# A nanobody against a Burkholderiaceae sensor kinase, mutation by mutation

The starting design is a 122-residue nanobody that sits against a strand, a helix and a proline-rich loop of its target, a sequence from a PAS/PAC sensor hybrid histidine kinase of Burkholderiaceae. Every structure and outcome here is a computational prediction, and none comes from an assay.

Target sequence: MIRALLVDDDVGPLEAIREVFEIHGFQVIVSNNGKSGLNEALQSLPDLVLTDWEMPQLDGVSLCRALRGNPRFGGVPLILISGKSPPPDGHLWDVFFKKPVDIRALEEVIRRLKRRRTD

Starting nanobody: QVQLVESGGGSVQPGGSLRLSCVVSGYTSILKMMGWFRQVPGKGLEWVSGISVRDSTTYYADSVKGRFTISQDNAKNTVYLQMNSLKPEDTAMYYCAAARVVPRLANLFDYWGKGTQVTVSS

This is the structural model for those sequences.
């Protein structure tokens, strides 16, 4: 079972995103802040993480930094979403989407990231 | 329908400089990211640098940071890679690439040029 962790303190925008991941065969886990998201990542070892940037407890860039620093997550794609422009230090994430997230673009990215895993 | 054409490759001695150009044509309004990748024969593609088209934010691999500068000239539909302080390990085929999202992974780039060779040797 391929697992996606979605981290966002606002549940409403995640519904369409969650559905996209589920249609593409992911088991979806949701966390509502960066600290609980990090704890969940360490426990469940997801195959992909999508996180909002602006969150309480631990923001999404800080979450990406923590995951990048852990070798257990070396091959795990990190998707960052935000209402702001992408952060200048891009090595912390693999794909960025500005809100509102283009669902068609997200679907194509998900298909390509799944293909990468099987190569 | 996007086409990318690289130029500016060549041979230089260690410590030298080259400027690569990538001319972008076709339906360019869909592009969000331009990037440079490089490949040594028998090895995988290595991401080198990228520029977010809309806000001009630049990104660099650690191996080239401080030596390479990516830039764009929207009037000429051209992306540049200024390569300074070149080392023998920079020898590779350099590819310009473009994407409809903001990625760092090669498989997320939609359009690719044919490449231009850079050789750094004494």
């Amino acid at each position: 079972m391929i697992r996606a962790l979605l981290v966002d303190d606002d549940v409403g925008p995640l519904e369409a995103i969650r559905e996209v991941f589920e249609i593409h065969g992911f088991q979806v886990i949701v966390s509502n802040n960066g600290k609980s998201g990090l704890n969940e990542a360490l426990q469940s070892l997801p195959d992909l993480v999508l996180t909002d940037w602006e969150m309480p407890q631990l923001d999404g860039v800080s979450l990406c930094r923590a995951l990048r620093g852990n070798p257990r997550f070396g091959g795990v794609p990190l998707i960052l979403i935000s209402g702001k422009s992408p952060p200048p230090d891009g090595h912390l994430w693999d794909v960025f989407f500005k809100k509102p997230v283009d669902i068609r673009a997200l679907e194509e990215v998900i298909r390509r990231l799944k293909r990468r895993r099987t190569d | 329908q996007v086409q990318l054409v690289e130029s500016g490759g060549g041979s230089v001695q260690p410590g030298g400089s080259l400027r690569l150009s990538c001319v972008v044509s076709g339906y360019t309004s869909i592009l969000k990211m331009m990037g440079w990748f490089r490949q040594v024969p028998g090895k995988g593609l290595e991401w080198v640098s990228g520029i977010s088209v809309r806000d001009s934010t630049t990104y660099y691999a650690d191996s080239v940071k401080g030596r390479f500068t990516i830039s764009q000239d929207n009037a000429k539909n051209t992306v540049y890679l200024q390569m300074n302080s070149l080392k023998p390990e920079d020898t590779a085929m350099y590819y310009c690439a473009a994407a409809r999202v903001v990625p760092r992974l090669a498989n997320l780039f939609d359009y690719w040029g044919k490449g231009t060779q850079v050789t750094v040797s004494s």

Numbering runs sequentially along each chain and follows no antibody scheme. The binder's CDR3 lies along the target's V95–F97 strand, with V102 pairing backbone to backbone with F96, and V101 resting on F97 and V109. Further along, the binder's N107, L108 and D110 meet the target helix around R112, while CDR2 covers the target loop that begins at S85. Each step is compared with the baseline, the best design up to that point.

## 1. L105I + D110G

Both mutations are in CDR3, where L105 packs against the target's D94 and D110 forms a salt bridge with the target's R112. The variant is predicted to bind much more weakly and is dropped. It cannot be placed reliably on the target, so its contacts are unknown. Glycine cannot make the salt bridge, and isoleucine branches closer to the backbone than leucine, but this step cannot separate their effects.

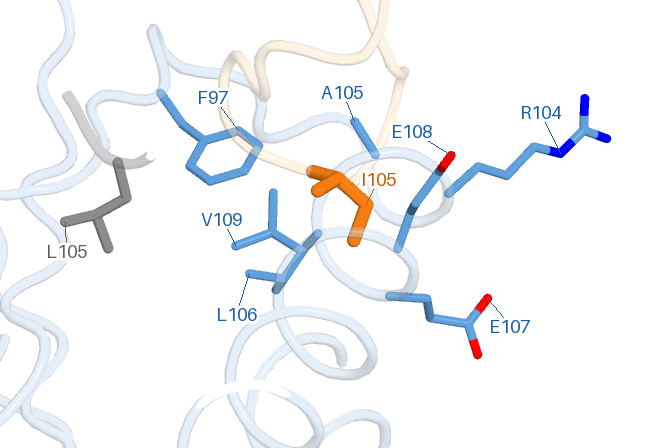
L105I, with the variant laid onto the baseline pose near target residues including F97, A105 and V109; the old side chain is gray, the new one orange and the target's residues blue. The close-ups each come from a single predicted structure, whose polar contacts are dashed; a bond that most other predictions lack is treated as absent in the text.

## 2. T28I

T28 lies in CDR1 and has no lasting contact with the target. Predicted binding is essentially unchanged, and the baseline stays. Isoleucine makes no steady contact either, so the added hydrophobic surface presumably has nothing to bury itself against.

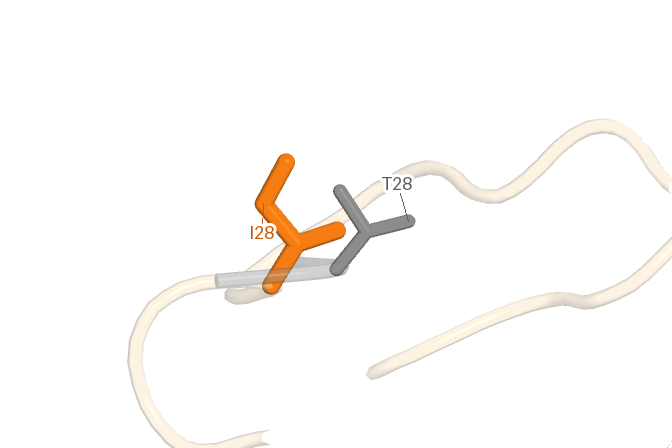
T28I, with no target residue near enough to be drawn.

## 3. D55Q

In CDR2, D55 hydrogen-bonds to the target's S85. With glutamine here, the nanobody is predicted to bind about as tightly as before, and the mutation is not kept. Q55 gives up the hydrogen bond and leans against the target's S85 and P86. This looks like an even trade, suggesting that the position does not need a negative charge.

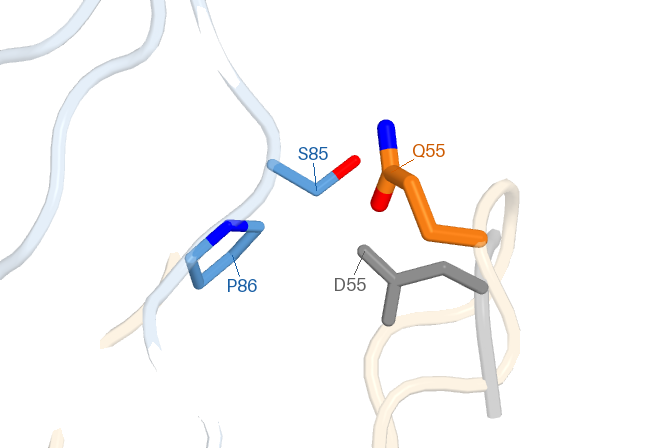
D55Q beside the target's S85 and P86.

## 4. D110G

Here the binder's D110, the salt-bridge partner of the target's R112, becomes glycine on its own. The prediction is for much weaker binding, with no dependable pose. This mutation is therefore enough to produce a loss like that of step 1, and L105I remains unjudged. Glycine removes the charge and frees the backbone, so it probably both detaches CDR3 from the helix and loosens the loop.

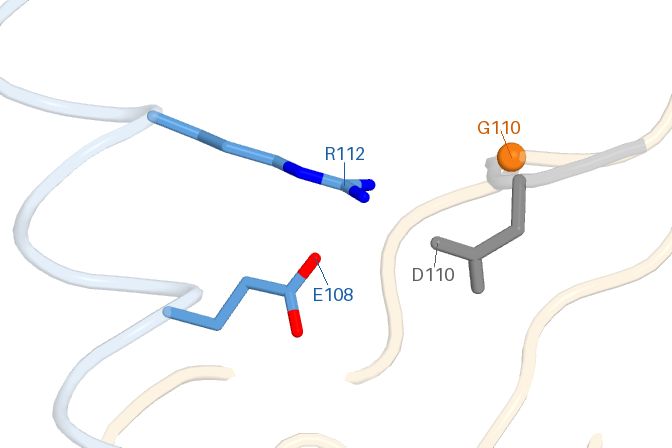
D110G, laid onto the baseline pose, with the target's E108 and R112.

## 5. R100H + D110K

Both CDR3 residues face the target's R112: R100 brings a like charge close to it, and D110 an opposite one. Together, the mutations give a nanobody predicted to bind more weakly, and neither is kept. No clear binding mode emerges. Lysine plausibly turns the attraction to R112 into repulsion, although histidine's share of the loss is unknown.

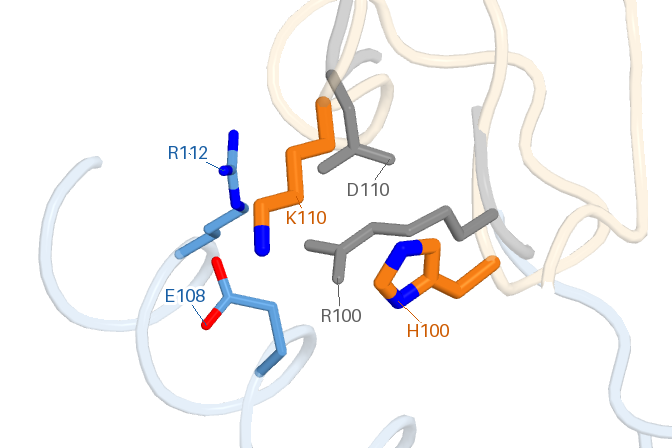
R100H and D110K near the target's E108 and R112.

## 6. R100Y

Tyrosine replaces the binder's R100, whose only noted interaction is the close approach of its positive charge to the target's R112. This variant is predicted to bind more weakly, and its placement is uncertain. The contacts do not explain this, since removing a repulsion ought to help. Arginine may support the shape of CDR3 or offset nearby acidic groups in a way that a neutral ring cannot.

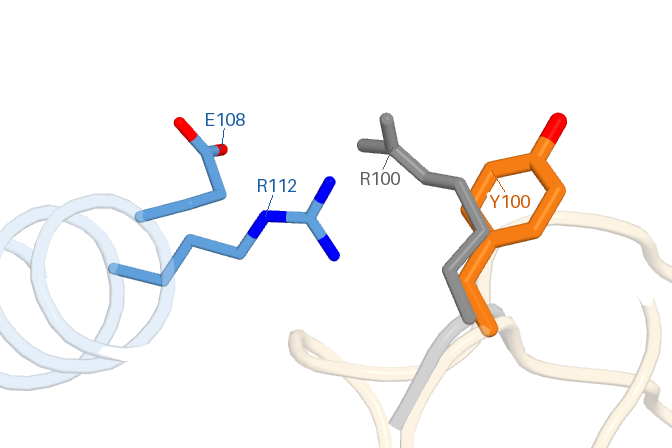
R100Y with the target's E108 and R112.

## 7. D110S

Serine puts a small, neutral hydroxyl where the binder's D110 pairs with the target's R112. Predicted binding is weaker, though the drop is smaller than with glycine, and no pose can be trusted. Glycine, serine and lysine all lack the carboxylate, which points to the negative charge as the useful feature. Serine may cost less than glycine because it keeps the backbone more restrained.

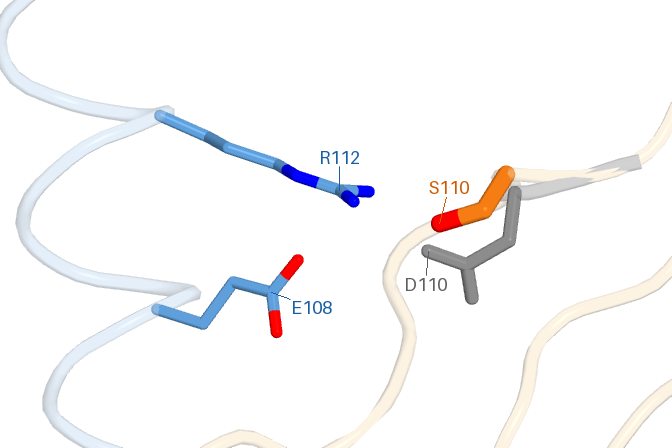
D110S, superimposed on the baseline pose, with the target's E108 and R112.

## 8. Y59D

Y59 in CDR2 lies against the target's P88, G90 and W93 and hydrogen-bonds to the backbone of P87. The aspartate variant is predicted to bind more weakly and has no well-defined position on the target. Proline, glycine and tryptophan offer a largely nonpolar surface, and a short, charged side chain is likely both too small to cover it and costly to bury there.

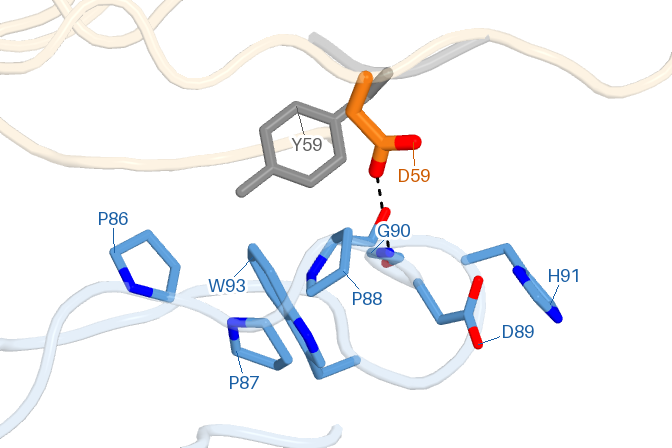
Y59D against the target's P86–H91 loop and W93.

## 9. R104S

The binder's R104 packs against the target's G90 and H91 and hydrogen-bonds to their backbones, while its own backbone pairs with that of the target's D94. With serine, the nanobody is predicted to bind more weakly, and the model does not settle on a pose. Serine could in principle keep the backbone pairing, so the likelier loss is the long side chain that reaches the loop.

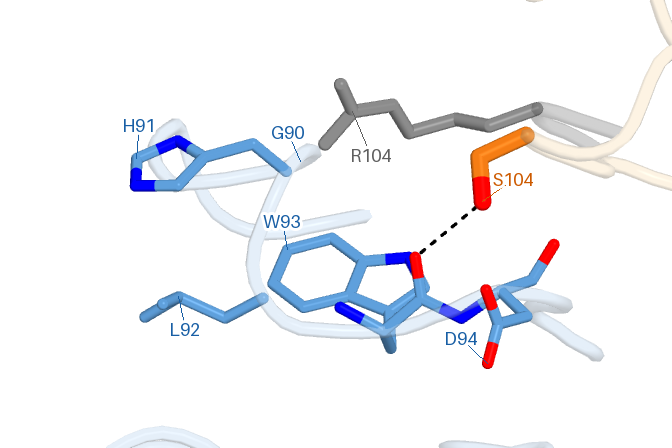
R104S alongside the target's G90, H91, W93 and D94.

## 10. R104N

Asparagine now takes the place of the arginine that spans the target's G90, H91 and D94. The result is again weaker predicted binding, with the complex poorly defined, so R104 stays. An amide can donate hydrogen bonds, but polarity alone seems insufficient. Both replacements lack arginine's reach and its positive charge, and either could matter.

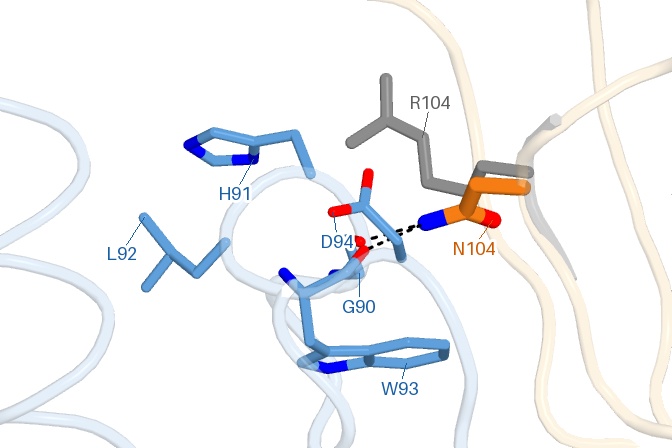
R104N alongside the target's G90, H91, W93 and D94.

## 11. L105D

The binder's L105, which rests on the target's D94, changes to an acid of similar shape. This design is predicted to bind much more weakly, and it yields no credible pose. A carboxylate beside D94 would be expected to repel it. Leucine may also help CDR3 hold its fold through nonpolar packing that aspartate cannot supply.

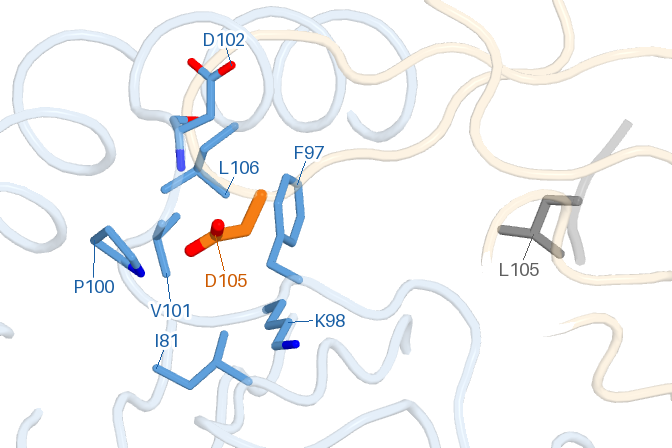
L105D, laid onto the baseline pose, with target residues including I81, F97, K98 and P100.

## 12. T57I

T57 in CDR2 packs against the target's P88. The isoleucine variant is predicted to bind more tightly and becomes the baseline. I57 touches the target's S85 and P86 instead, a little earlier in the same loop. Isoleucine keeps threonine's branched shape but swaps the hydroxyl for more hydrocarbon, which probably suits a proline-rich surface.

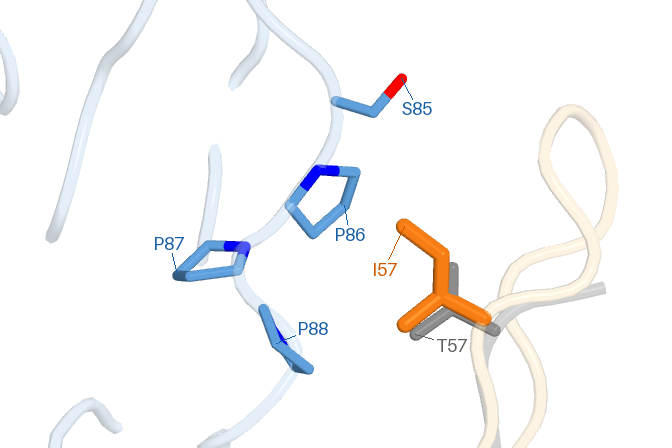
T57I next to the target's S85, P86, P87 and P88.

## 13. Y59M + N107E

In the baseline, the binder's Y59 covers the target's P88, G90 and W93 and hydrogen-bonds to the P87 backbone. N107 in CDR3 hydrogen-bonds with the target's R112, through its own backbone and to that of the arginine. The double mutant is predicted to bind more tightly, and both mutations are carried forward.

M59 loses the hydrogen bond but packs on the target's P86, G90 and W93. E107 keeps its backbone bond to R112 and now lies against the target's R116, forming a salt bridge. The binder's R104 also shifts: it stops packing on G90, gains a salt bridge to D94 and a hydrogen bond to the W93 backbone, and comes near the like-charged R68, all on the target.

Methionine retains the nonpolar bulk that aspartate lacks in step 8, and glutamate complements a basic stretch of helix. Either could account for the gain, as neither is tested alone.

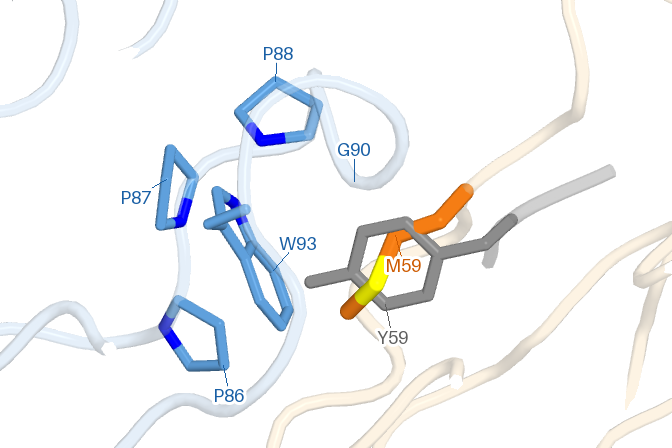
Y59M with the target's P86, P87, P88, G90 and W93.

## 14. P103T

P103 sits within the part of CDR3 that follows the target strand, and only grazes the target's D94 and V95. With threonine, the nanobody is predicted to bind much more tightly, making this the new baseline.

T103 hydrogen-bonds to the D94 backbone and packs on V95. The target's P86 now meets the binder's V102 rather than M59, and R104 loses its hydrogen bond to the G90 backbone. Proline has no hydrogen to donate and restricts the backbone, whereas threonine is a donor and favors extended conformations. It probably lets CDR3 fit the strand edge more closely.

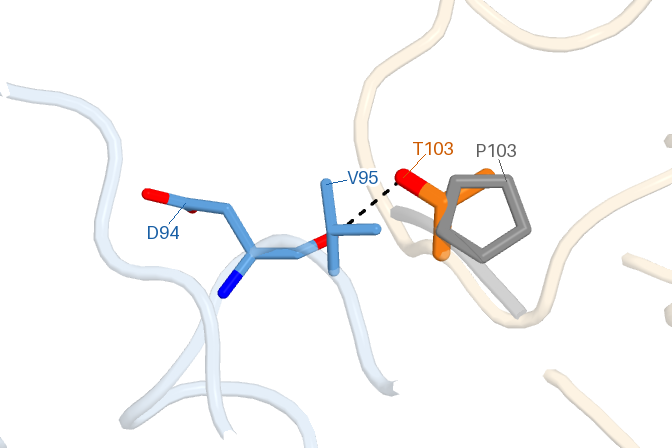
P103T against the target's D94 and V95.

## 15. L108F

The binder's L108 packs against V109 and R112 on the target helix. Phenylalanine here is predicted to weaken binding, so leucine stays.

F108 keeps those neighbors and also reaches the target's V95 and L113. The binder's M59 regains the target's P86, and R104 its bond to the G90 backbone, but the framework residue D62 loses its hydrogen bond and packing with the target's H91. The larger ring may nudge the nanobody out of position, so touching more residues locally need not mean a better overall fit.

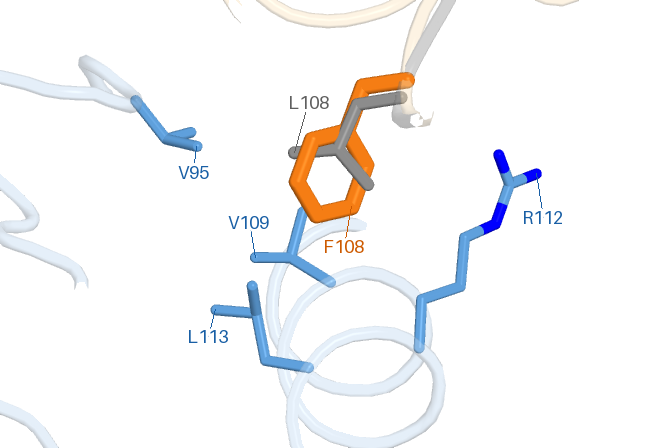
L108F among the target's V95, V109, R112 and L113.

## The final design

The best design is that of step 14, carrying T57I + Y59M + P103T + N107E. It is predicted to bind much more tightly than the starting nanobody, and its interface is modelled with confidence. Alongside the CDR contacts, the framework's W47 packs on the target's G90 and H91, and D62 hydrogen-bonds to H91.

Final nanobody: QVQLVESGGGSVQPGGSLRLSCVVSGYTSILKMMGWFRQVPGKGLEWVSGISVRDSITMYADSVKGRFTISQDNAKNTVYLQMNSLKPEDTAMYYCAAARVVTRLAELFDYWGKGTQVTVSS

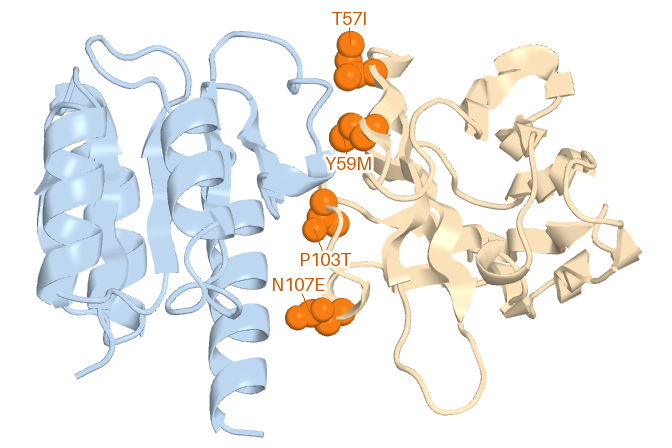
The whole final complex, with the target pale blue, the binder pale orange and the side chains that differ from the start as orange spheres.

## What this target wants from a binder

The predictions favor a CDR3 that runs closely along the target's D94–F97 stretch. The binder's V101 and V102, neither of them varied, provide nonpolar packing, and threonine at 103 adds a hydrogen bond that proline cannot. Binder position 104 favors a long, positive arginine over serine or asparagine, and 105 favors leucine over an acid next to the target's D94.

Facing the target's R112 and R116, the predictions favor acidic side chains: aspartate at binder position 110 and, less certainly, glutamate at 107. Leucine suits 108 better than a bulkier ring does. Against the proline-rich loop and W93, they favor nonpolar side chains, with isoleucine at 57 and methionine or tyrosine at 59. Binder positions 28 and 55 tolerate the substitutions tried.

The changes to avoid are removing the charge at 110, placing aspartate at 59 or 105, and shortening 104. Arginine at 100 is also favored over tyrosine, even though it sits beside a like charge.